# Side-chain swaps in a minibinder against an Ectocarpus CENP-V/GFA protein

The target was a CENP-V/GFA domain-containing protein from the brown alga Ectocarpus, or possibly one domain of it.

Target sequence: MAETKRTLTCWCGDVEMELVGAPLASLHCHCVICQKWSGAPFQWLVLYKADKTSVVKGKDNITITRTSEDMERGRCKTCTSHLYNNRGGHIFAIPGVVIKGIRSEDRTIAEGFAPSAEIFYATRVQDTNRGLPTFDTVPTL

Starting binder, 63 residues: LREEVNRRLRERYPDLWEEYEEELAMPNPPYEDGLSELAVEMLAVYVEIWKEVKREMAERAAQ

A model of the two together, with the target as the first chain:
């Protein structure tokens, strides 16, 4: 009961997940797969260690699509809401918009969840102009 | 800005820096559609240092 818990649901409510504690990272991903997968110019993704995530409802109602050797992307079978990207069973990337309580009355993202970097920026549809660090692909030296 | 952040990263996290350098040099890097676990760790510390450097620059400009 000491750690903060948040939940997320797909649009239809058939799948629910719990997220425990603070995310490892929050970012905008501009890669082509994220663009085509979401139909948006980029995806806001909030990253958690896998052992901080769990499916608490509808575990069997998730369609998994493998987009690379160790990347599996999950959607609700019923409504097709995007729920997560699973990197090798270690890192779950969660669309920030599906997390309950993420919106506030003053139109700011909940503390600790605001995007802090732009990755795969080389394939961006447009400049974001948010003053965040940008990386053409992954964080580089 | 990037150069200063990288300098602090190398000083404070030399093992992480070296491990990540090796990952980036691999012929088939594992990050075409997302971040490896090591890349997530690197990003997290990069962002913290980036914020630190930006704050220091803003404080200096206000003097």
């Amino acid at each position: 009961m000491a750690e903060t818990k948040r939940t997320l649901t797909c649009w239809c409510g058939d799948v629910e997940m719990e997220l425990v504690g603070a995310p490892l990272a929050s970012l905008h991903c501009h890669c082509v797969i994220c663009q085509k997968w979401s139909g948006a110019p980029f995806q806001w993704l909030v990253l958690y260690k896998a052992d901080k995530t769990s499916v608490v409802k509808g575990k069997d109602n998730i369609t998994i699509t493998r987009t690379s050797e160790d990347m599996e992307r999950g959607r609700c079978k019923t409504c097709t809401s995007h729920l997560y990207n699973n990197r090798g069973g270690h890192i779950f990337a969660i669309p920030g918009v599906v997390i309950k309580g993420i919106r506030s009355e003053d139109r700011t993202i909940a503390e600790g969840f605001a995007p802090s970097a732009e990755i795969f920026y080389a394939t961006r549809v447009q400049d974001t102009n948010r003053g965040l660090p940008t990386f053409d692909t992954v964080p580089t030296l | 800005l990037r150069e200063e952040v990288n300098r602090r990263l190398r000083e404070r996290y030399p093992d992480l820096w070296e491990e990540y350098e090796e990952e980036l040099a691999m012929p088939n890097p594992p990050y075409e559609d997302g971040l490896s676990e090591l890349a997530v760790e690197m990003l997290a510390v990069y962002v913290e240092i980036w914020k630190e450097v930006k704050r220091e620059m803003a404080e200096r400009a206000a003097q």

The site combined the target's strands, including Leu47, Arg87 and Ile91, with its C-terminal tail, from Gly131 to Leu141. The binder met it with three helices and a loop. Below, target residues are always identified as such, and all others belong to the binder. Every structure and outcome was computed, and no affinity was measured. Each variant was compared with the working design, the best so far.

## Variant 1: aspartate in place of Tyr20, histidine in place of Tyr46

Tyr20 had lain against target Pro139 and Leu141, hydrogen-bonding to the proline's backbone, while Tyr46 had rested on target Phe135. Should both swaps be made, the prediction ran, recognition would deteriorate sharply. No reliable pose emerged, so the loss of aromatic packing on the tail was only a plausible cause.

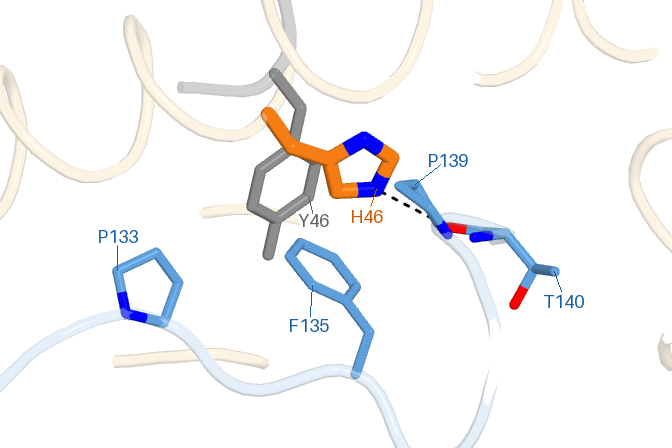
Histidine (orange) in place of Tyr46 (gray), with target Pro133, Phe135 and Pro139 (blue). Dashes in these pictures mark polar contacts in a single prediction; the text goes by what most predictions agree on, which may be fewer bonds.

## Variant 2: glutamate in place of Met42

Met42, in helix 3, had made no lasting contact with the target. Predicted affinity for the glutamate variant went down steeply, and the binder could not be placed with confidence. The contacts offered no explanation, though a charge may have been costly in nonpolar surroundings.

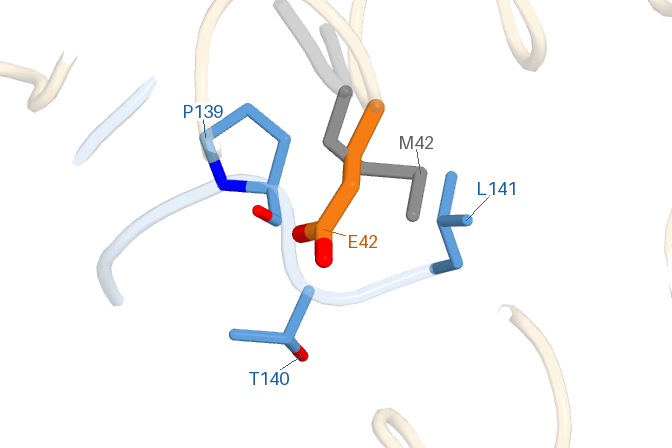
Glutamate in place of Met42, with target Pro139, Thr140 and Leu141.

## Variant 3: phenylalanine in place of Tyr20 and Glu37, serine in place of Tyr31

Tyr20 had hydrogen-bonded to the tail, Tyr31 had touched target Val138, and Glu37 had paired with target Lys49 beside Ile91. With these swaps, the modelled binder appeared to bind less tightly. Its pose was uncertain. Phenylalanine lacks the hydroxyl of Tyr20, a possible cost that was not tested alone.

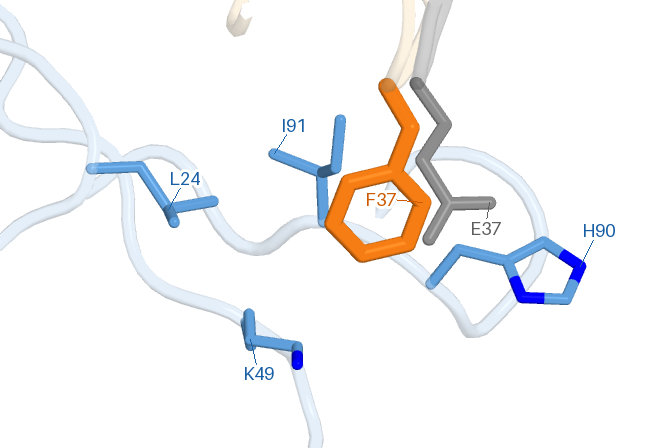
Phenylalanine in place of Glu37, with target Lys49, His90 and Ile91.

## Variant 4: tyrosine in place of Trp17, tryptophan in place of Tyr46

Trp17, in helix 2, had touched target Leu141, and Tyr46, in helix 3, target Phe135. Recognition was predicted to improve should both rings be exchanged. Tyr17 kept the old contact, while Trp46 spanned target Pro133 and Phe135. Elsewhere, Leu35 and Met42 reached target Pro139, although Arg2 and Asp33 gave up some hydrogen bonding. The broader indole probably covered the tail better, but neither swap was isolated. This became the working design.

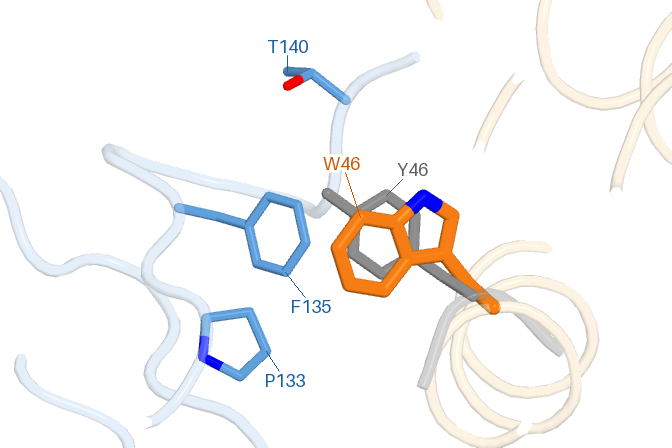
Tryptophan in place of Tyr46, with target Pro133, Phe135 and Thr140.

## Variant 5: valine in place of Glu37, tyrosine in place of Ala44 and Trp50

Along helix 3, Glu37 had met target His90 and Ile91, Ala44 had grazed target Leu24, and Trp50 had covered target Pro133. Predicted affinity for this variant went down. Tyr44 settled against target Leu24 and Tyr50 kept its partner, but Val37 lost target Ile91 and Leu35 lost target Pro139. Those losses may have outweighed the new packing.

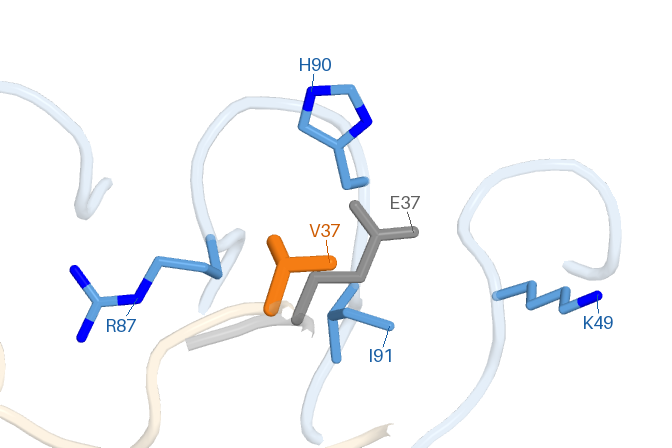
Valine in place of Glu37, with target His90 and Ile91.

## Variant 6: methionine in place of Val47

Val47, in helix 3, had sat against target Ser116. With methionine there, the modelled binder appeared to bind less tightly. Met47 kept that contact and added target Pro133, so lost contacts were not the explanation. Immobilizing a flexible side chain may have cost more than it returned.

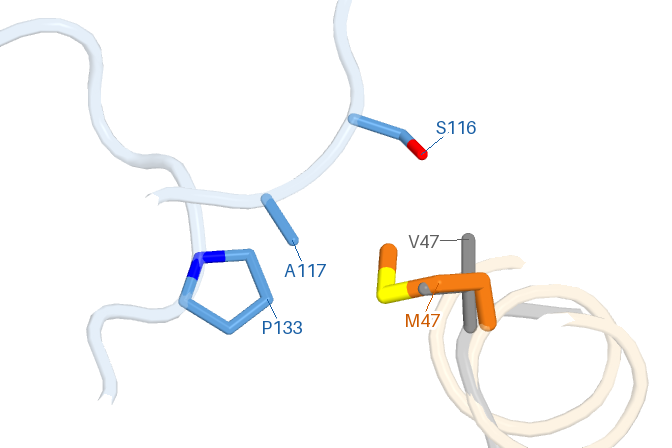
Methionine in place of Val47, with target Ser116, Ala117 and Pro133.

## Variant 7: valine in place of Asn6, glutamine in place of Glu32, glutamate in place of Met42

Asn6, in helix 1, had touched target Leu141, the loop's Glu32 had brushed target Phe120, and Met42 had lain on target Pro139. Should all three be swapped, recognition was expected to deteriorate. Val6 kept its contact and Gln32 stayed peripheral, but Glu42 only skimmed the tail. As in variant 2, a carboxylate seemed ill suited to this position.

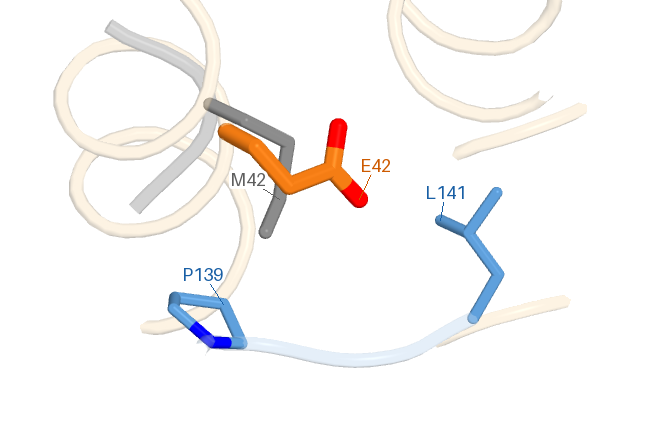
Glutamate in place of Met42, with target Pro139 and Leu141.

## Variant 8: isoleucine in place of Tyr31, glutamine in place of Glu37

Tyr31 had leaned on target Arg87, and Glu37 on target His90 and Ile91. Predicted affinity for this variant stayed about the same. Ile31 met target Val138 instead, and Gln37 preserved the old packing, suggesting that the charge there was dispensable. Neither swap was kept.

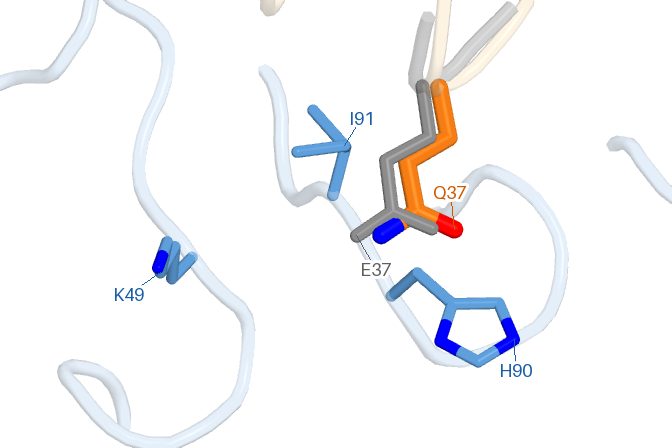
Glutamine in place of Glu37, with target Lys49, His90 and Ile91.

## Variant 9: glutamine in place of Glu32, glutamate in place of Trp46

Glu32 had scarcely reached target Phe120, whereas Trp46 had covered target Pro133 and Phe135. With these swaps, the modelled binder appeared to bind far less tightly. Gln32 remained marginal, Glu46 lost target Pro133, and Arg2 lost its hydrogen bond to the backbone of target Thr134. Exchanging a broad ring for a charge on a nonpolar patch was the likelier cause.

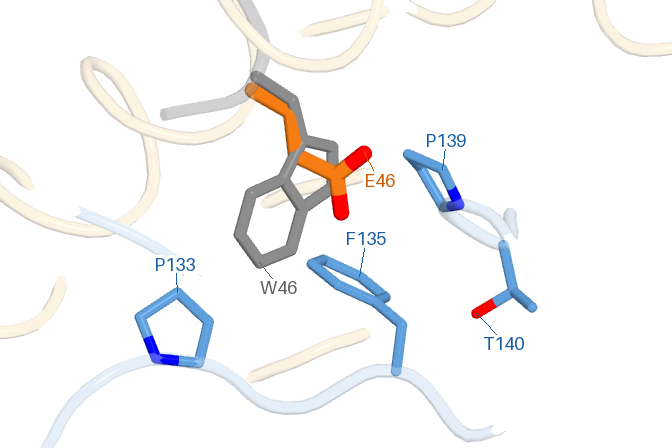
Glutamate in place of Trp46, with target Pro133 and Phe135.

## Variant 10: tyrosine in place of Glu23

Glu23, in helix 2, had had no consistent partner on the target. Should tyrosine replace it, recognition was predicted to continue essentially unaltered. The ring found no partner either, presumably because it lay outside the interface, and it was not kept.

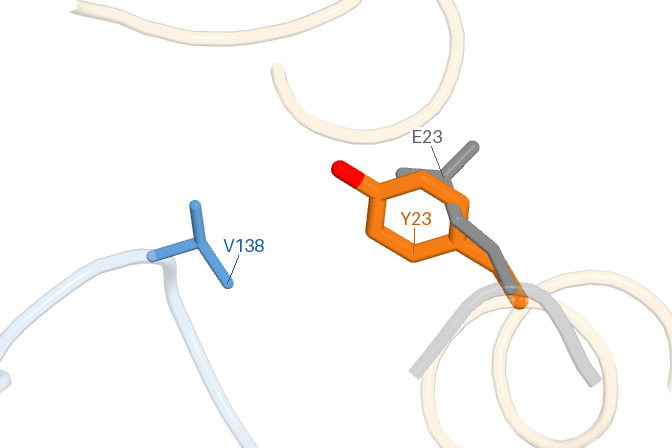
Tyrosine in place of Glu23, with target Val138.

## Variant 11: serine in place of Tyr31

The loop's Tyr31 had rested against target Arg87. Predicted affinity for the serine variant stayed about level. Ser31 merely brushed target Phe120, while Asp33 traded its salt bridge with target Arg87 for a hydrogen bond to target Thr67. The ring seemed expendable, but the working design stood.

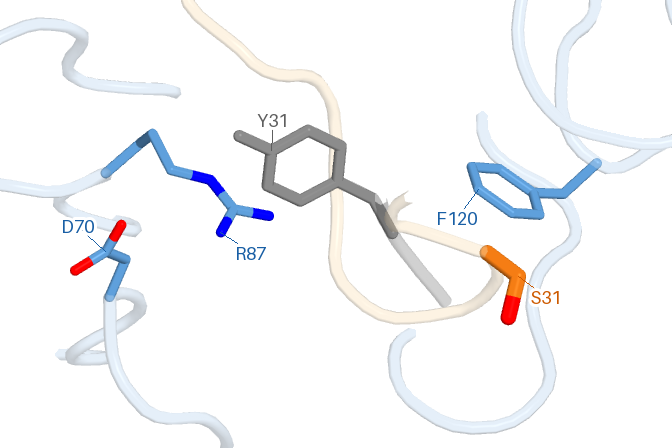
Serine in place of Tyr31, with target Asp70, Arg87 and Phe120.

## Variant 12: lysine in place of Tyr17, valine in place of Leu24, isoleucine in place of Val47

The binder's Tyr17 and Leu24 had both touched target Leu141, and Val47 had met target Ser116. With these swaps, the modelled binder appeared to bind less tightly. Lys17 and Ile47 kept their partners, but the shorter Val24 fell out of contact, and Leu35 and Met42 left target Pro139. A looser hold on the tail was a reasonable inference.

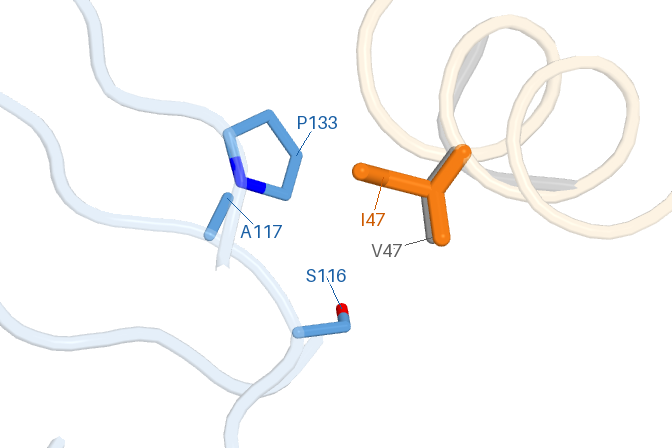
Isoleucine in place of Val47, with target Ser116, Ala117 and Pro133.

## Variant 13: phenylalanine in place of Arg2 and Glu21, valine in place of Tyr20

Arg2 and Tyr20 had hydrogen-bonded to the target backbone at Thr134 and Pro139, respectively, and Glu21 had grazed target Leu141. Should these swaps be made, recognition was expected to deteriorate greatly. All the new side chains touched the tail, but both hydrogen bonds vanished. Nonpolar contact apparently could not replace them.

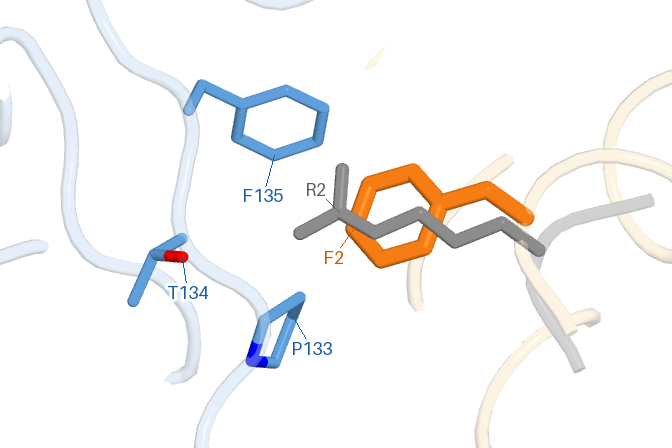
Phenylalanine in place of Arg2, with target Pro133, Thr134 and Phe135.

## Variant 14: isoleucine in place of Tyr20, leucine in place of Asp33, tryptophan in place of Val40

Tyr20 had held the tail, Asp33 had made polar links to target Ser68, Arg73 and Arg87, and Val40 had nestled among target Leu24, Leu47 and Ile91. Predicted affinity for this variant went far down. The pose shifted, Ile20 lost target Pro139, and Leu33 made only a backbone hydrogen bond to target Arg87. Trp40 reached target Ala25 and Leu27, and its bulk may have displaced the binder, though any of the swaps could have contributed.

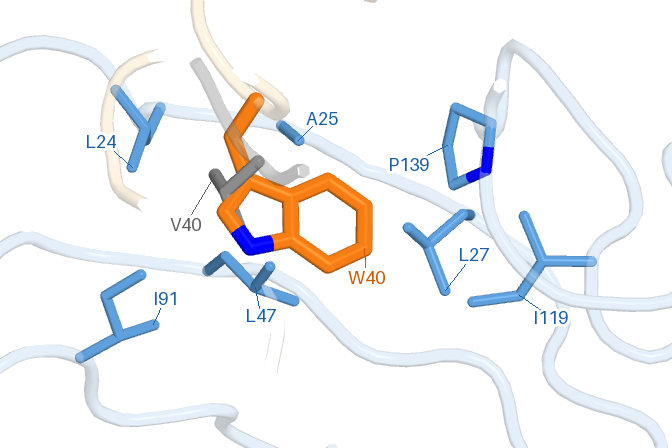
Tryptophan in place of Val40, with target Leu24, Ala25, Leu27 and Leu47.

## Variant 15: alanine in place of Glu3, serine in place of Tyr31, methionine in place of Glu32

Glu3 had lacked a steady target partner, Tyr31 had leaned on target Arg87, and Glu32 had just reached target Phe120. With these swaps, the modelled binder appeared to bind more tightly.

Met32 lodged among target Cys29, Cys31, Cys34, Leu45 and Phe120, surroundings suited to a flexible, nonpolar thioether. Ser31 touched target Cys31 and Ile33, Asn28 and Pro29 engaged the tail, and Ala3 stayed clear. Because serine alone had been neutral, methionine was the likeliest contributor, perhaps helped by its smaller neighbor. All three swaps entered the working design.

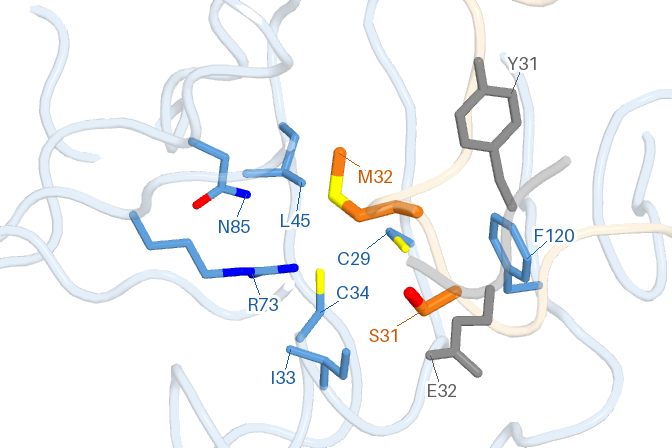
Methionine in place of Glu32 and serine in place of Tyr31, the old binder overlaid on the new pose, with target Cys29, Ile33, Cys34, Leu45 and Phe120.

## Variant 16: leucine in place of Asn28, methionine in place of Asp33, threonine in place of Glu37

Asn28 had hydrogen-bonded to target Thr137, and Glu37 had touched target Ile91. Asp33 had hydrogen-bonded to target Thr67 and Ser68 and formed a salt bridge with target Arg73. Should all three be replaced, recognition was predicted to deteriorate severely. Leu28 and Thr37 made only glancing contact. Met33 reached target Cys29 and Cys34 but lacked the carboxylate's polar network, probably the main loss.

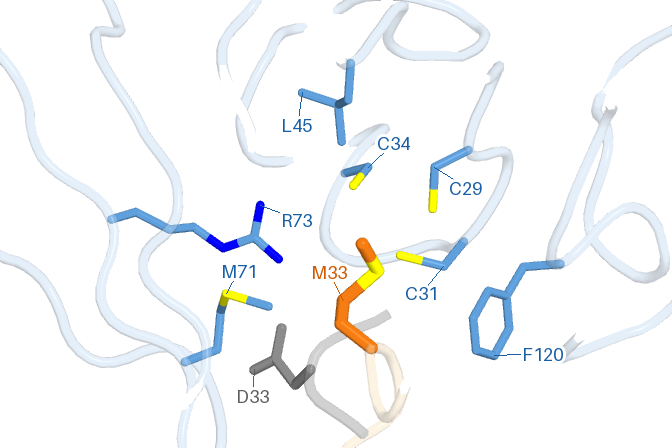
Methionine in place of Asp33, with target Cys29, Cys34, Met71 and Arg73.

## Variant 17: alanine in place of Gly34

The loop's Gly34 had lightly touched target Arg87. Predicted affinity for the alanine variant went down sharply. Ala34 pressed on that arginine, while Met32 lost target Phe120, and Asn28 and Pro29 let go of the tail. The loop probably needed glycine's small size or backbone freedom.

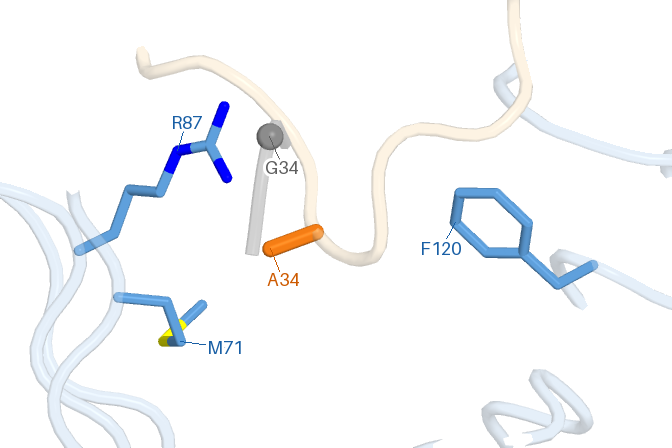
Alanine in place of Gly34, the old binder overlaid on the new pose, with target Met71, Arg87 and Phe120.

## Variant 18: proline in place of Asn28

Asn28 had linked the loop to target Thr137 by a hydrogen bond. With proline there, the modelled binder appeared to bind more tightly. Pro28 lay against the same threonine without that bond, and its ring may have stiffened the loop in a favorable shape. This became the working design.

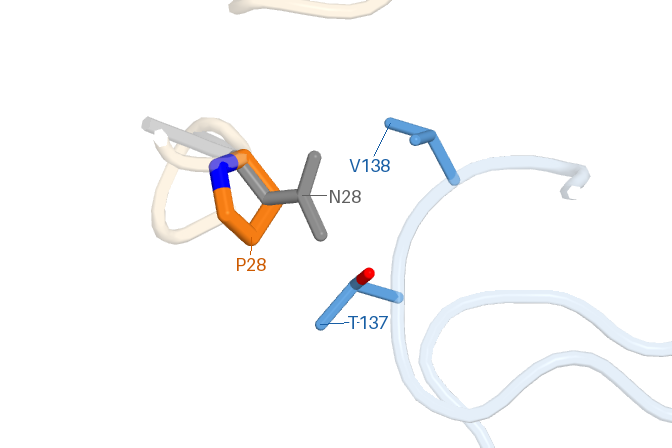
Proline in place of Asn28, with target Thr137 and Val138.

## Variant 19: leucine in place of Glu37

Glu37 had rested on target His90 and Ile91. Should leucine replace it, recognition was expected to continue much as before. Leu37 retained only target Ile91, again suggesting that the charge mattered little. The swap was not kept.

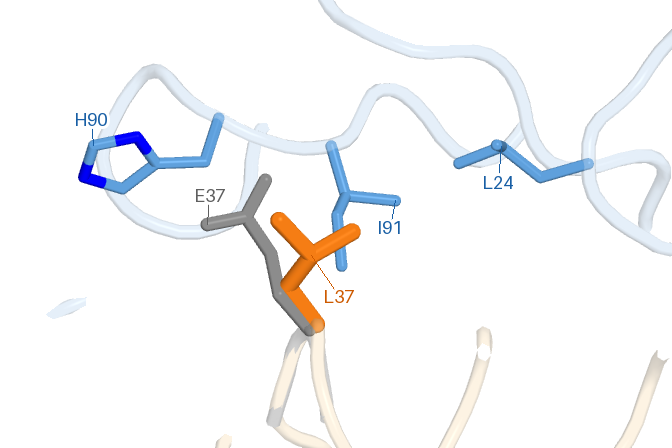
Leucine in place of Glu37, with target Leu24, His90 and Ile91.

## The resulting design and the target's preferences

Variant 18 was the best overall, carrying Ala3, Tyr17, Pro28, Ser31, Met32 and Trp46. Its interface was confidently modelled, and its predicted binding was far better than that of the starting design.

Final sequence: LRAEVNRRLRERYPDLYEEYEEELAMPPPPSMDGLSELAVEMLAVWVEIWKEVKREMAERAAQ

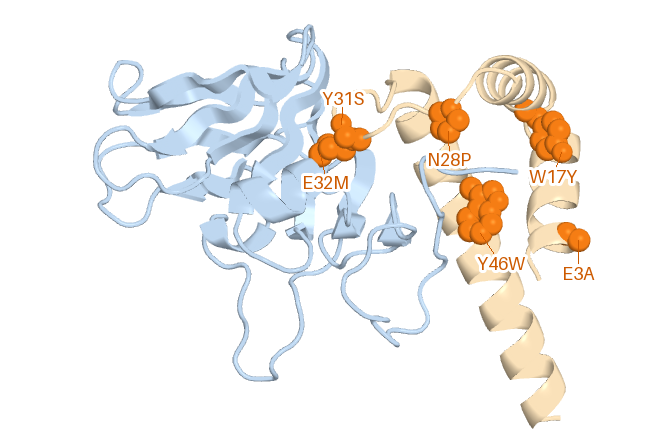
The final complex, with the target pale blue, the binder pale orange and the changed side chains as orange spheres.

Along the target's tail, the predictions favored nonpolar cover combined with hydrogen bonds to its backbone. Arg2 and Tyr20 supplied the bonds, the large aromatics Trp46 and Trp50 lay around target Pro133, and Tyr17, Leu24 and Met42 gathered at target Leu141. Against the strands, they favored the modest aliphatic side chains Val40, Leu43 and Val47, although Leu43 was never varied.

In the binder's loop, they favored proline at 28, nonpolar methionine at 32 alongside serine at 31, a carboxylate at 33 and glycine at 34. Positions 23, 31 and 37 tolerated some change. The predictions argued most directly against glutamate at 42, methionine at 47 and even a methyl group at 34. Combined swaps also suggested avoiding glutamate at 46, great bulk at 40, and replacements that removed the polar groups of Arg2, Tyr20 or Asp33.